# Design review: a minibinder against a YopX domain protein

The target was a YopX protein domain-containing protein from Flavobacteriia.

Target sequence: MQEARFRLRNDHHIVGYRRMHGQRAYFSKDGLWWNGDPLHGFWEDAWTGLKDRNNQYLYVQDIVEFEPTEGSGIRLGVLEQRGSDLGIRCMEEDILYPLNAFGFPLFHGRELRWISYLFLQDR

Starting binder sequence: NKEKKKELMEKLAIFMLLERLLRRKFKELAEISDKDDEEKREIIEKIKKLIKIMGIVLEEMIEIVEEIEEEEEQ

Modelled complex:
């Protein structure tokens, strides 16, 4: 069973992170030091299950660089959850590239580079 | 009709990503020693499954194109 991990935030800032270990929730303000002291955010951004080429955890609402096909050029995309499915929505062409299809992972995290948070772009 | 065209483009995106994964599996197979029979069998089975799934996606795309064609003839 994959680890459930979330980024906790208000509209424009990160409060912290939550993850599950067994049946217990653990919280961290910085993603490094974990304890049982609860944190609360209005929004929870699900972890995509991927880390980028620099070992950064990639969450819904992150902006990443990706290349959908070899030679197509580097694109910017937003990690997005549509129902139970996760994908990269290309910012230029409004096409969703799923992270998984038919039981196959379609992207490896090293193919991605974290750029910024979508929720900071509207400050 | 505009919704069908968007659906077609999203199917194409999935097909292109599956083709990329297939290319990677062929590269993996080419790099495996002839002595590693079990590893080769596992990759070949994944390649077979990928090719079959890509065919299913192509058939779905054909169906969408036919639906678009029928709507434009009306």
């Amino acid at each position: 069973m994959q680890e459930a991990r979330f980024r906790l935030r208000n509209d424009h800032h990160i409060v912290g992170y939550r993850r599950m270990h067994g049946q217990r929730a653990y919280f961290s303000k910085d993603g490094l030091w974990w304890n049982g002291d609860p944190l609360h955010g209005f929004w929870e951004d699900a972890w995509t299950g991927l880390k980028d080429r620099n070992n950064q955890y990639l969450y819904v609402q992150d902006i990443v660089e990706f290349e959908p096909t070899e030679g197509s050029g580097i694109r910017l995309g937003v990690l997005e959850q549509r129902g139970s499915d996760l994908g990269i929505r290309c910012m230029e062409e409004d096409i969703l590239y799923p992270l998984n299809a038919f039981g196959f992972p379609l992207f490896h995290g090293r193919e991605l580079r974290w750029i910024s948070y979508l929720f900071l772009q509207d400050r | 009709n505009k919704e069908k065209k968007k659906e077609l483009m999203e199917k194409l995106a999935i097909f292109m990503l599956l083709e990329r994964l297939l290319r990677r599996k062929f590269k993996e197979l080419a790099e495996i020693s002839d002595k590693d029979d079990e590893e080769k069998r596992e990759i070949i089975e994944k390649i077979k499954k990928l090719i079959k799934i890509m065919g299913i996606v192509l058939e779905e795309m054909i169906e969408i194109v036919e639906e678009i064609e029928e709507e434009e003839e009306q």

All structures and binding effects described here came from prediction, not laboratory measurement.

## Helix 2 and the target's phenylalanine loop

Arg41Lys changed a binder helix 2 residue that had no stable contact with the target. The variant was predicted to bind about as well as the starting design and was not kept. Lysine made no lasting contact either, and it preserved the positive charge.

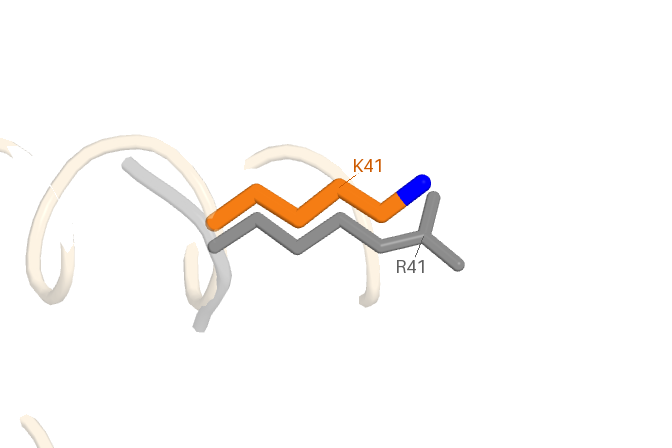
Arg41Lys, with no target residue near enough to draw; close-ups show old side chains in gray, new ones in orange and target residues in blue. Only one of the repeated predictions is pictured each time, with dashes for its possible hydrogen bonds; the text goes by what most predictions agree on, which may be fewer bonds.

Val57Tyr enlarged a helix 2 residue that rested against target Phe102. The change was predicted to hurt binding and was dropped. The complex could not be modelled with confidence, so crowding of Phe102 by the tyrosine ring is only a possible explanation.

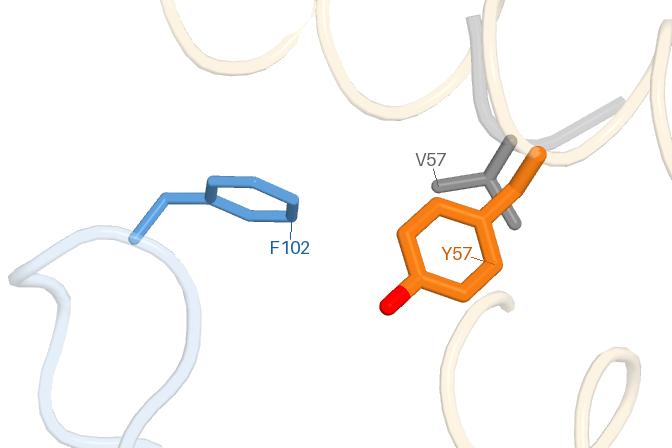
Val57Tyr beside target Phe102.

Lys25Phe + Ile43Leu altered one residue in each binder helix, neither in steady contact with the target. Following these mutations, the binder was predicted to bind more strongly, and it became the best design so far. Phe25 now lay against target Phe104, while Leu43 still made no stable contact. Aromatic packing may have helped, but the paired change did not show which mutation was responsible.

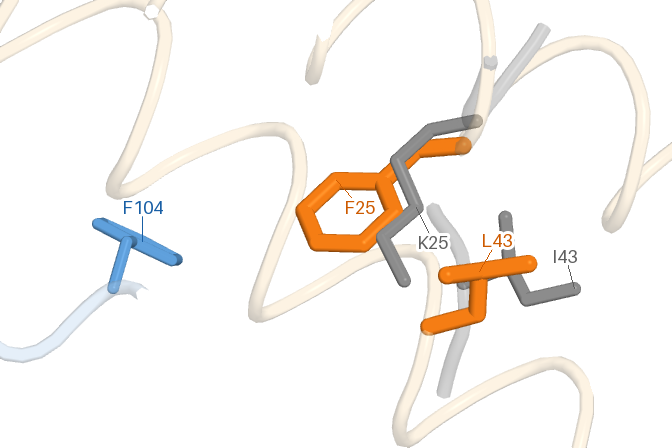
Lys25Phe + Ile43Leu, shown with target Phe104.

## Helix 1 along the target's loops and strands

Arg20Glu reversed the charge of a helix 1 residue that formed a salt bridge with target Glu111, lay against Phe107 and hydrogen-bonded to the backbone of Glu67, Pro68 and Leu106. Against the best design so far, the variant lost on predicted affinity. Glu20 instead touched target Thr69 and Glu70, hydrogen-bonding to the latter's backbone but sitting near its negative charge. Binder Leu17 also lost target Tyr97. The likely cost was arginine's network, since glutamate can neither donate hydrogen bonds to backbone carbonyls nor pair with Glu111.

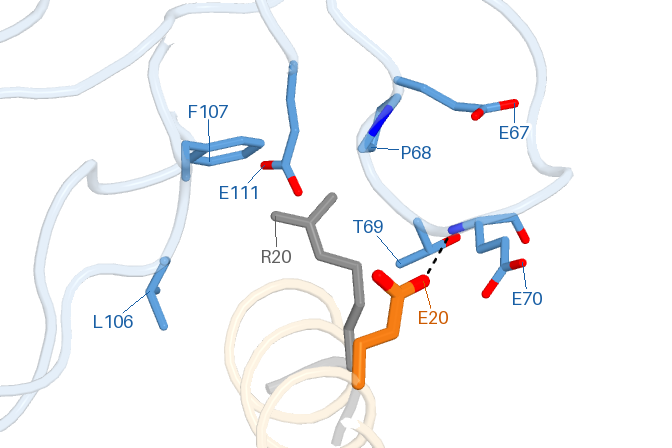
Arg20Glu among target Glu67, Pro68, Thr69, Glu70, Leu106, Phe107 and Glu111.

Ile14Ala shortened a helix 1 residue that sat against target Pro98. The predicted outcome was an improvement, and the mutation was carried forward. Alanine kept the Pro98 contact. Binder Glu10 gained a salt bridge with target Arg89 and a hydrogen bond to the Leu96 backbone, and binder Lys6 now packed against target Asp94. The smaller side chain probably let this end of the helix settle onto the target's strands.

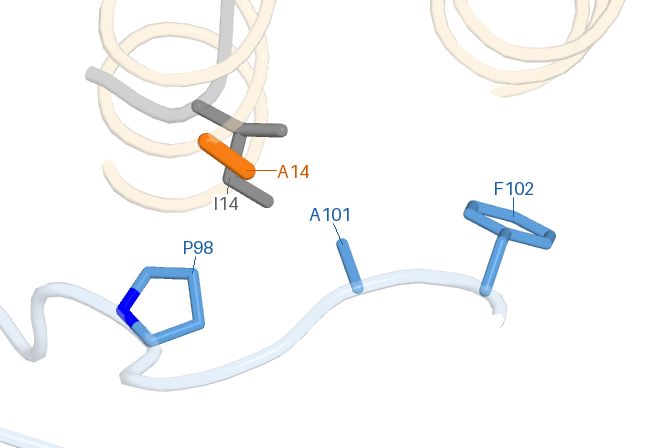
Ile14Ala with target Pro98, Ala101 and Phe102.

Met16Gln put a polar side chain where binder helix 1 met target Thr69. In the model, this variant behaved as a binder roughly equivalent to the best design so far, and it was not adopted. Glutamine only grazed Thr69, suggesting that the methionine contact contributed little.

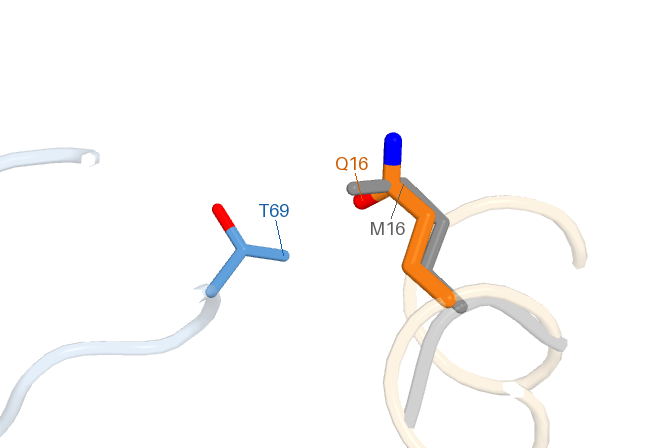
Met16Gln beside target Thr69.

Leu21Gln replaced a helix 1 leucine that packed against target Phe104. The change was predicted to hurt binding severely. Glutamine still reached Phe104, but binder Lys49 lost its contact with that ring. A polar amide was probably a poor substitute for leucine on this hydrophobic surface.

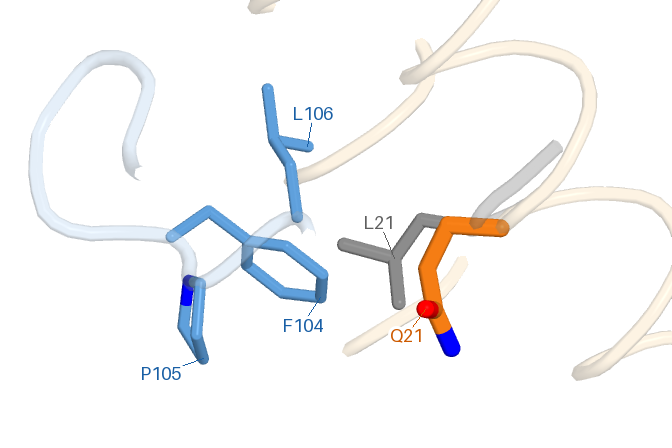
Leu21Gln with target Phe104, Pro105 and Leu106.

Leu17Ile + Ile56Phe changed a binder helix 1 residue nestled among target Tyr97, Pro98, Leu106 and Phe107, and a helix 2 residue that brushed target Phe102. Following these mutations, the binder was predicted to bind far more weakly. No reliable binding arrangement emerged. Isoleucine's branch near the backbone may have fitted the pocket badly, or phenylalanine may have crowded Phe102; the two effects could not be separated.

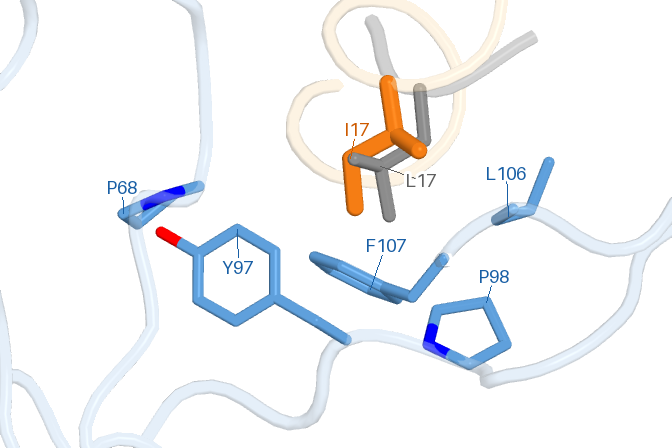
Leu17Ile among target Pro68, Tyr97, Pro98, Leu106 and Phe107.

Ala14Gly removed the methyl group with which binder position 14 touched target Pro98. The variant roughly tied with the best design so far on predicted affinity, and alanine stayed. Glycine hardly reached Pro98, so leaving room here seemed to matter more than the contact itself.

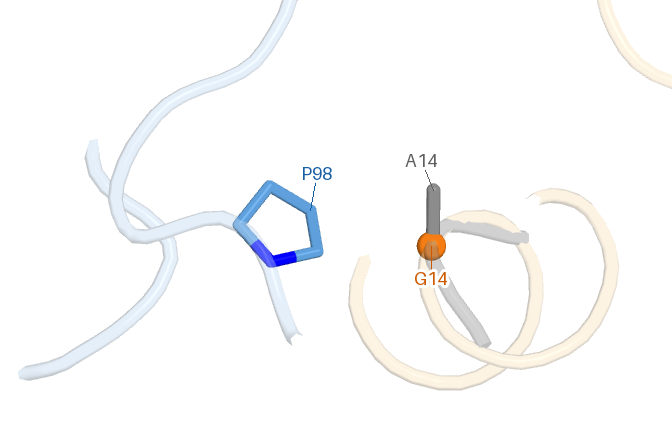
Ala14Gly beside target Pro98.

Leu21Tyr placed an aromatic ring at the binder leucine that met target Phe104. The predicted outcome was a steep decline. Tyrosine touched target Phe104 and Leu106, and binder Leu18 gained target Ala101. However, binder Leu17 lost target Pro98, and binder Arg20 lost both its Phe107 packing and its Pro68 backbone hydrogen bond. The ring likely displaced its neighbors; together with the glutamine result, this suggested that position 21 needed both leucine's size and its nonpolar character.

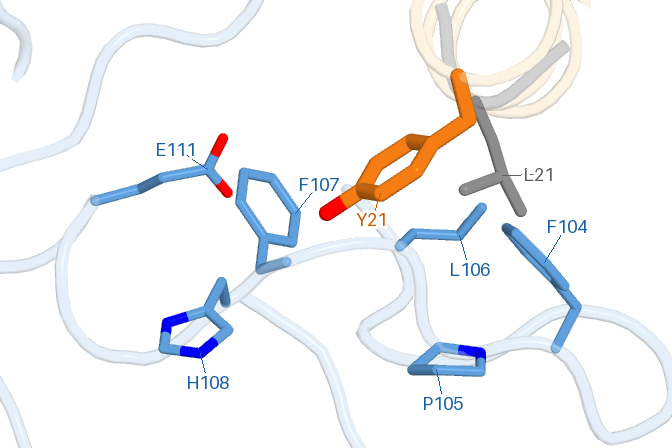
Leu21Tyr with target Phe104, Pro105, Leu106, Phe107, His108 and Glu111.

Ala13Met + Lys46Gln changed a binder helix 1 residue lying against target Tyr97 and a helix 2 residue that skimmed target Phe104. The variant behaved as a compromised binder in the prediction. Both new residues kept those contacts and binder Met9 gained target Ile95, but binder Arg20 lost its hydrogen bond to the target Glu67 backbone. Methionine's bulk may have shifted the helix, although neither mutation was tested alone.

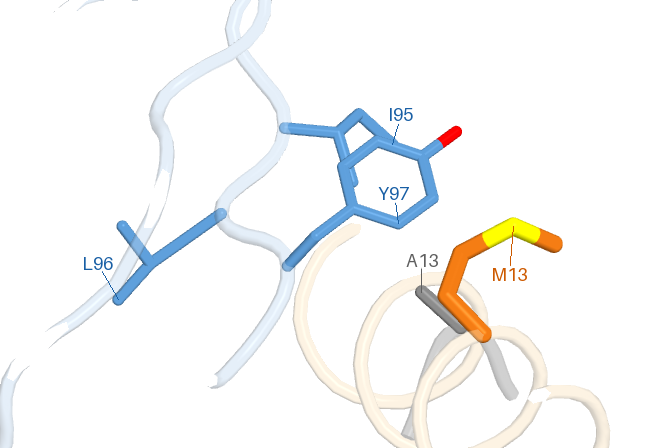
Ala13Met with target Ile95, Leu96 and Tyr97.

## Around target Phe104 and the interface rim

Lys49Gln + Glu60Asp altered two binder helix 2 residues, the first leaning on target Phe104 and the second without a steady partner. The pair was predicted to be about neutral for binding and was not kept. Gln49 maintained the Phe104 contact and Asp60 gained none, suggesting that the packing at position 49 did not require a positive charge.

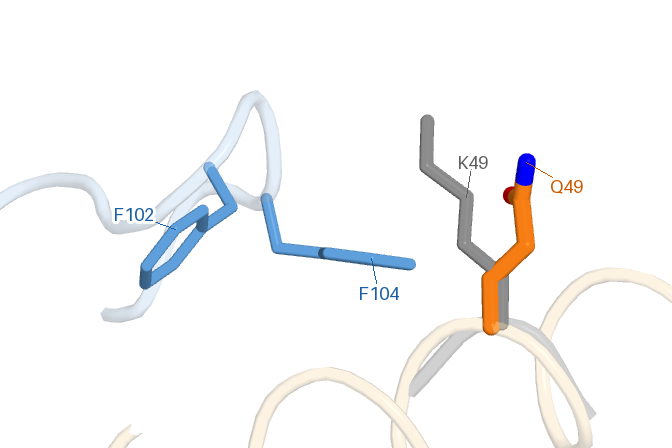
Lys49Gln with target Phe102 and Phe104.

Ala14Phe + Leu50Gly enlarged the binder helix 1 residue on target Pro98 and removed a helix 2 side chain that packed against target Phe104. Following these mutations, the binder was expected to bind much more weakly. The model found no dependable placement for it. A large ring ran against the apparent preference for small residues at position 14, while glycine could have both removed packing and loosened helix 2. Either or both may have been responsible.

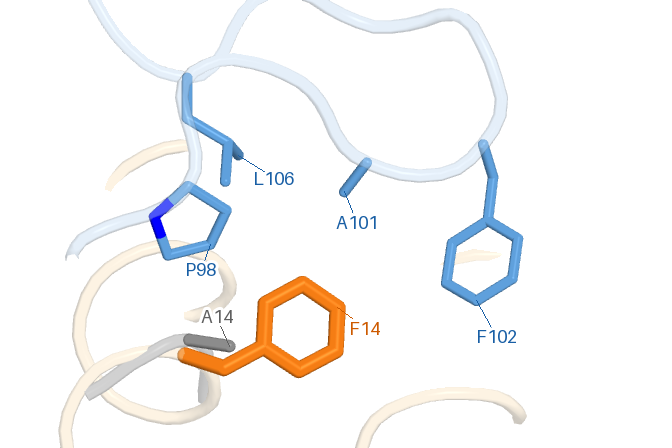
Ala14Phe with target Pro98, Ala101, Phe102 and Leu106.

Phe25Val took away the binder helix 1 ring that lay against target Phe104. Against the best design so far, the variant about tied on predicted affinity and was not adopted. Valine made no stable target contact, but binder Lys46 now packed against Phe104, perhaps compensating. The aromatic contact therefore looked dispensable.

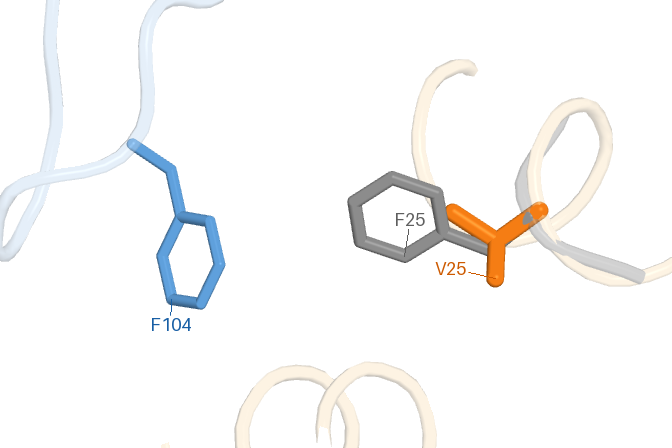
Phe25Val beside target Phe104.

Glu60Thr removed a negative charge from a binder helix 2 position with no lasting target contact. The predicted outcome was essentially no change, and glutamate stayed. Threonine found no partner either, consistent with a position outside the working interface.

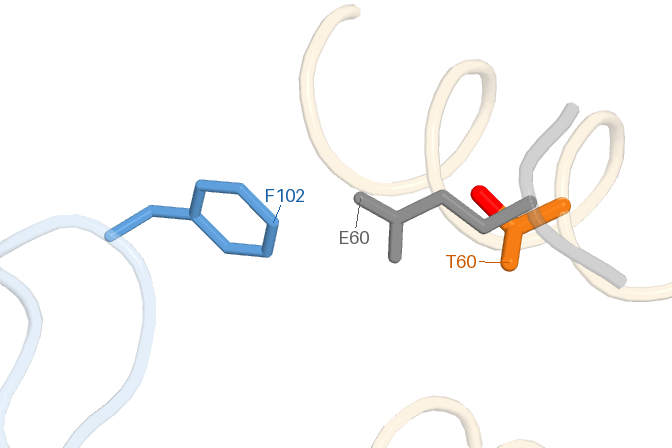
Glu60Thr, shown with target Phe102.

Phe25Leu substituted an aliphatic side chain for the binder ring on target Phe104. The variant was modelled as a binder about equivalent to the best design so far, so phenylalanine remained. As with valine, the direct contact vanished and binder Lys46 packed against Phe104. The earlier predicted gain from Lys25Phe + Ile43Leu may thus have come from removing the lysine or from Leu43, rather than from the ring.

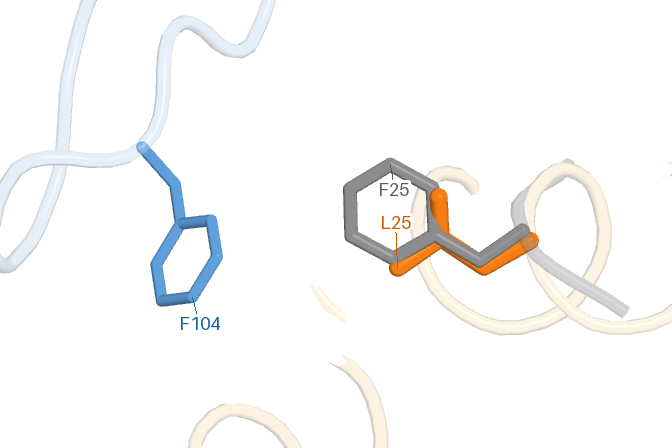
Phe25Leu beside target Phe104.

## Where both helices meet the target's loops

Arg20Leu put a hydrophobic residue in place of the binder arginine that engaged target Glu111, Phe107 and the backbone of Glu67, Pro68 and Leu106. The change was predicted to hurt binding greatly. Leucine touched only target Thr69 and Glu70, and binder Leu17 lost target Pro98. Since an uncharged replacement also fared badly, loss of arginine's reach and polar bonds explained both position 20 results better than charge repulsion alone.

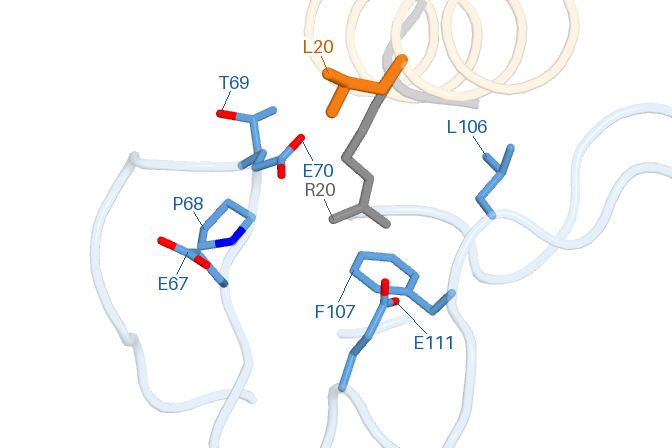
Arg20Leu among target Glu67, Pro68, Thr69, Glu70, Leu106, Phe107 and Glu111.

Ile53Ala trimmed a binder helix 2 residue that contacted target Phe102 and Phe104. Following this mutation, the binder was predicted to bind more strongly, and it became the best design so far. Alanine kept only the Phe102 contact, while binder Leu18 gained one with the same ring. The extra room probably let Phe102 sit more snugly between the two helices.

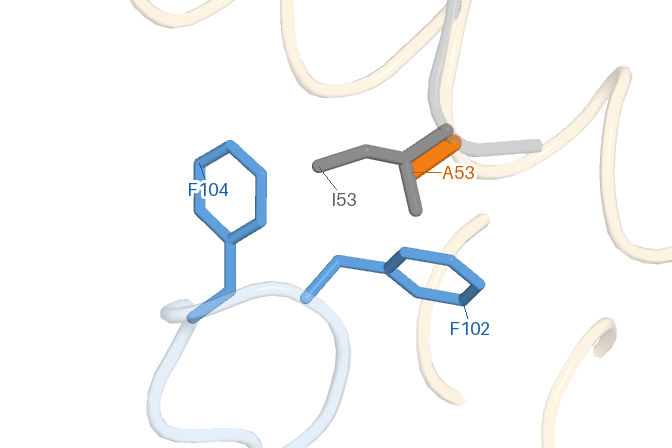
Ile53Ala with target Phe102 and Phe104.

Met16Gln, at the binder's helix 1 contact with target Thr69, was tried again in the design carrying Ala53. It roughly tied with that design on predicted affinity and was not kept. Glutamine packed against Thr69 this time, yet the similar outcome again suggested a tolerant position.

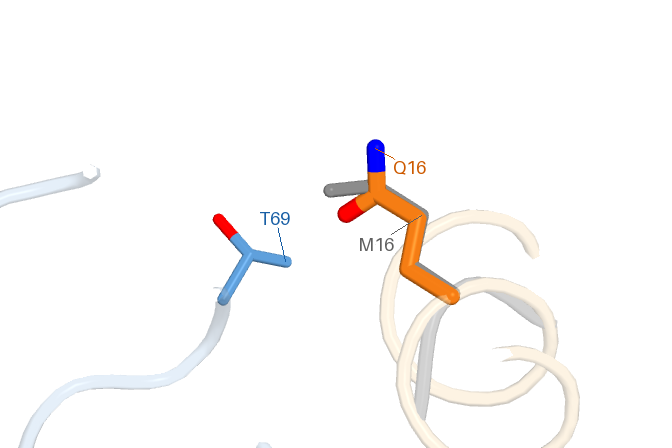
Met16Gln with target Thr69.

## The resulting design

The best design overall carried Ile14Ala + Lys25Phe + Ile43Leu + Ile53Ala. It was predicted to bind far better than the starting design, with a confidently modelled interface.

Final binder sequence: NKEKKKELMEKLAAFMLLERLLRRFFKELAEISDKDDEEKRELIEKIKKLIKAMGIVLEEMIEIVEEIEEEEEQ

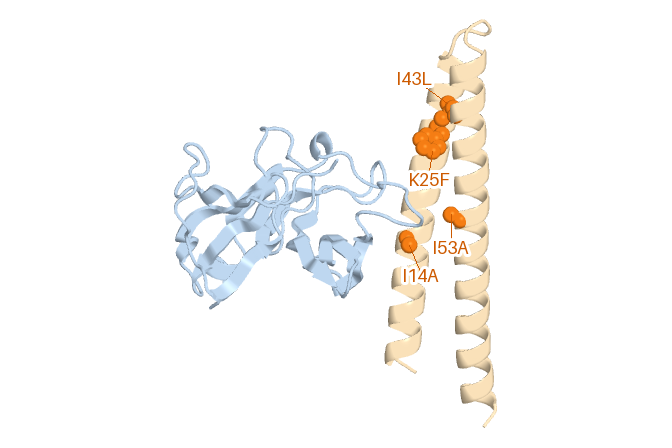
The final complex, with the target in pale blue, the binder in pale orange and side chains that differ from the start as orange spheres.

## What this target wants

The predictions favored a closely fitted hydrophobic surface anchored by an arginine. Binder Arg20 paired with target Glu111 and hydrogen-bonded to loop backbone, and neither an acidic nor a hydrophobic residue could replace it. Binder Leu21, on target Phe104, was preferred to both a polar and an aromatic substitute. Binder Leu17, among target Tyr97, Pro98, Leu106 and Phe107, and Leu50, on target Phe104, also looked worth preserving, though each was changed only alongside another mutation.

Small side chains were favored at binder position 14, facing target Pro98, and position 53, facing target Phe102. Extra bulk was disfavored at binder position 57 and, less certainly, at 13 and 56. Around this core, the final model paired binder Lys6 with target Asp94, Glu10 with Arg82 and Arg89, Arg23 with Glu70, and Arg24 with Glu111, although none of these salt bridges was tested directly. Binder positions 16, 41, 49 and 60 tolerated the substitutions tried, and position 25 accepted valine or leucine in place of phenylalanine.

Overall, the predictions favored keeping the arginine and the central leucines, leaving room for target Pro98 and Phe102, and avoiding larger side chains that added contacts at the expense of existing ones.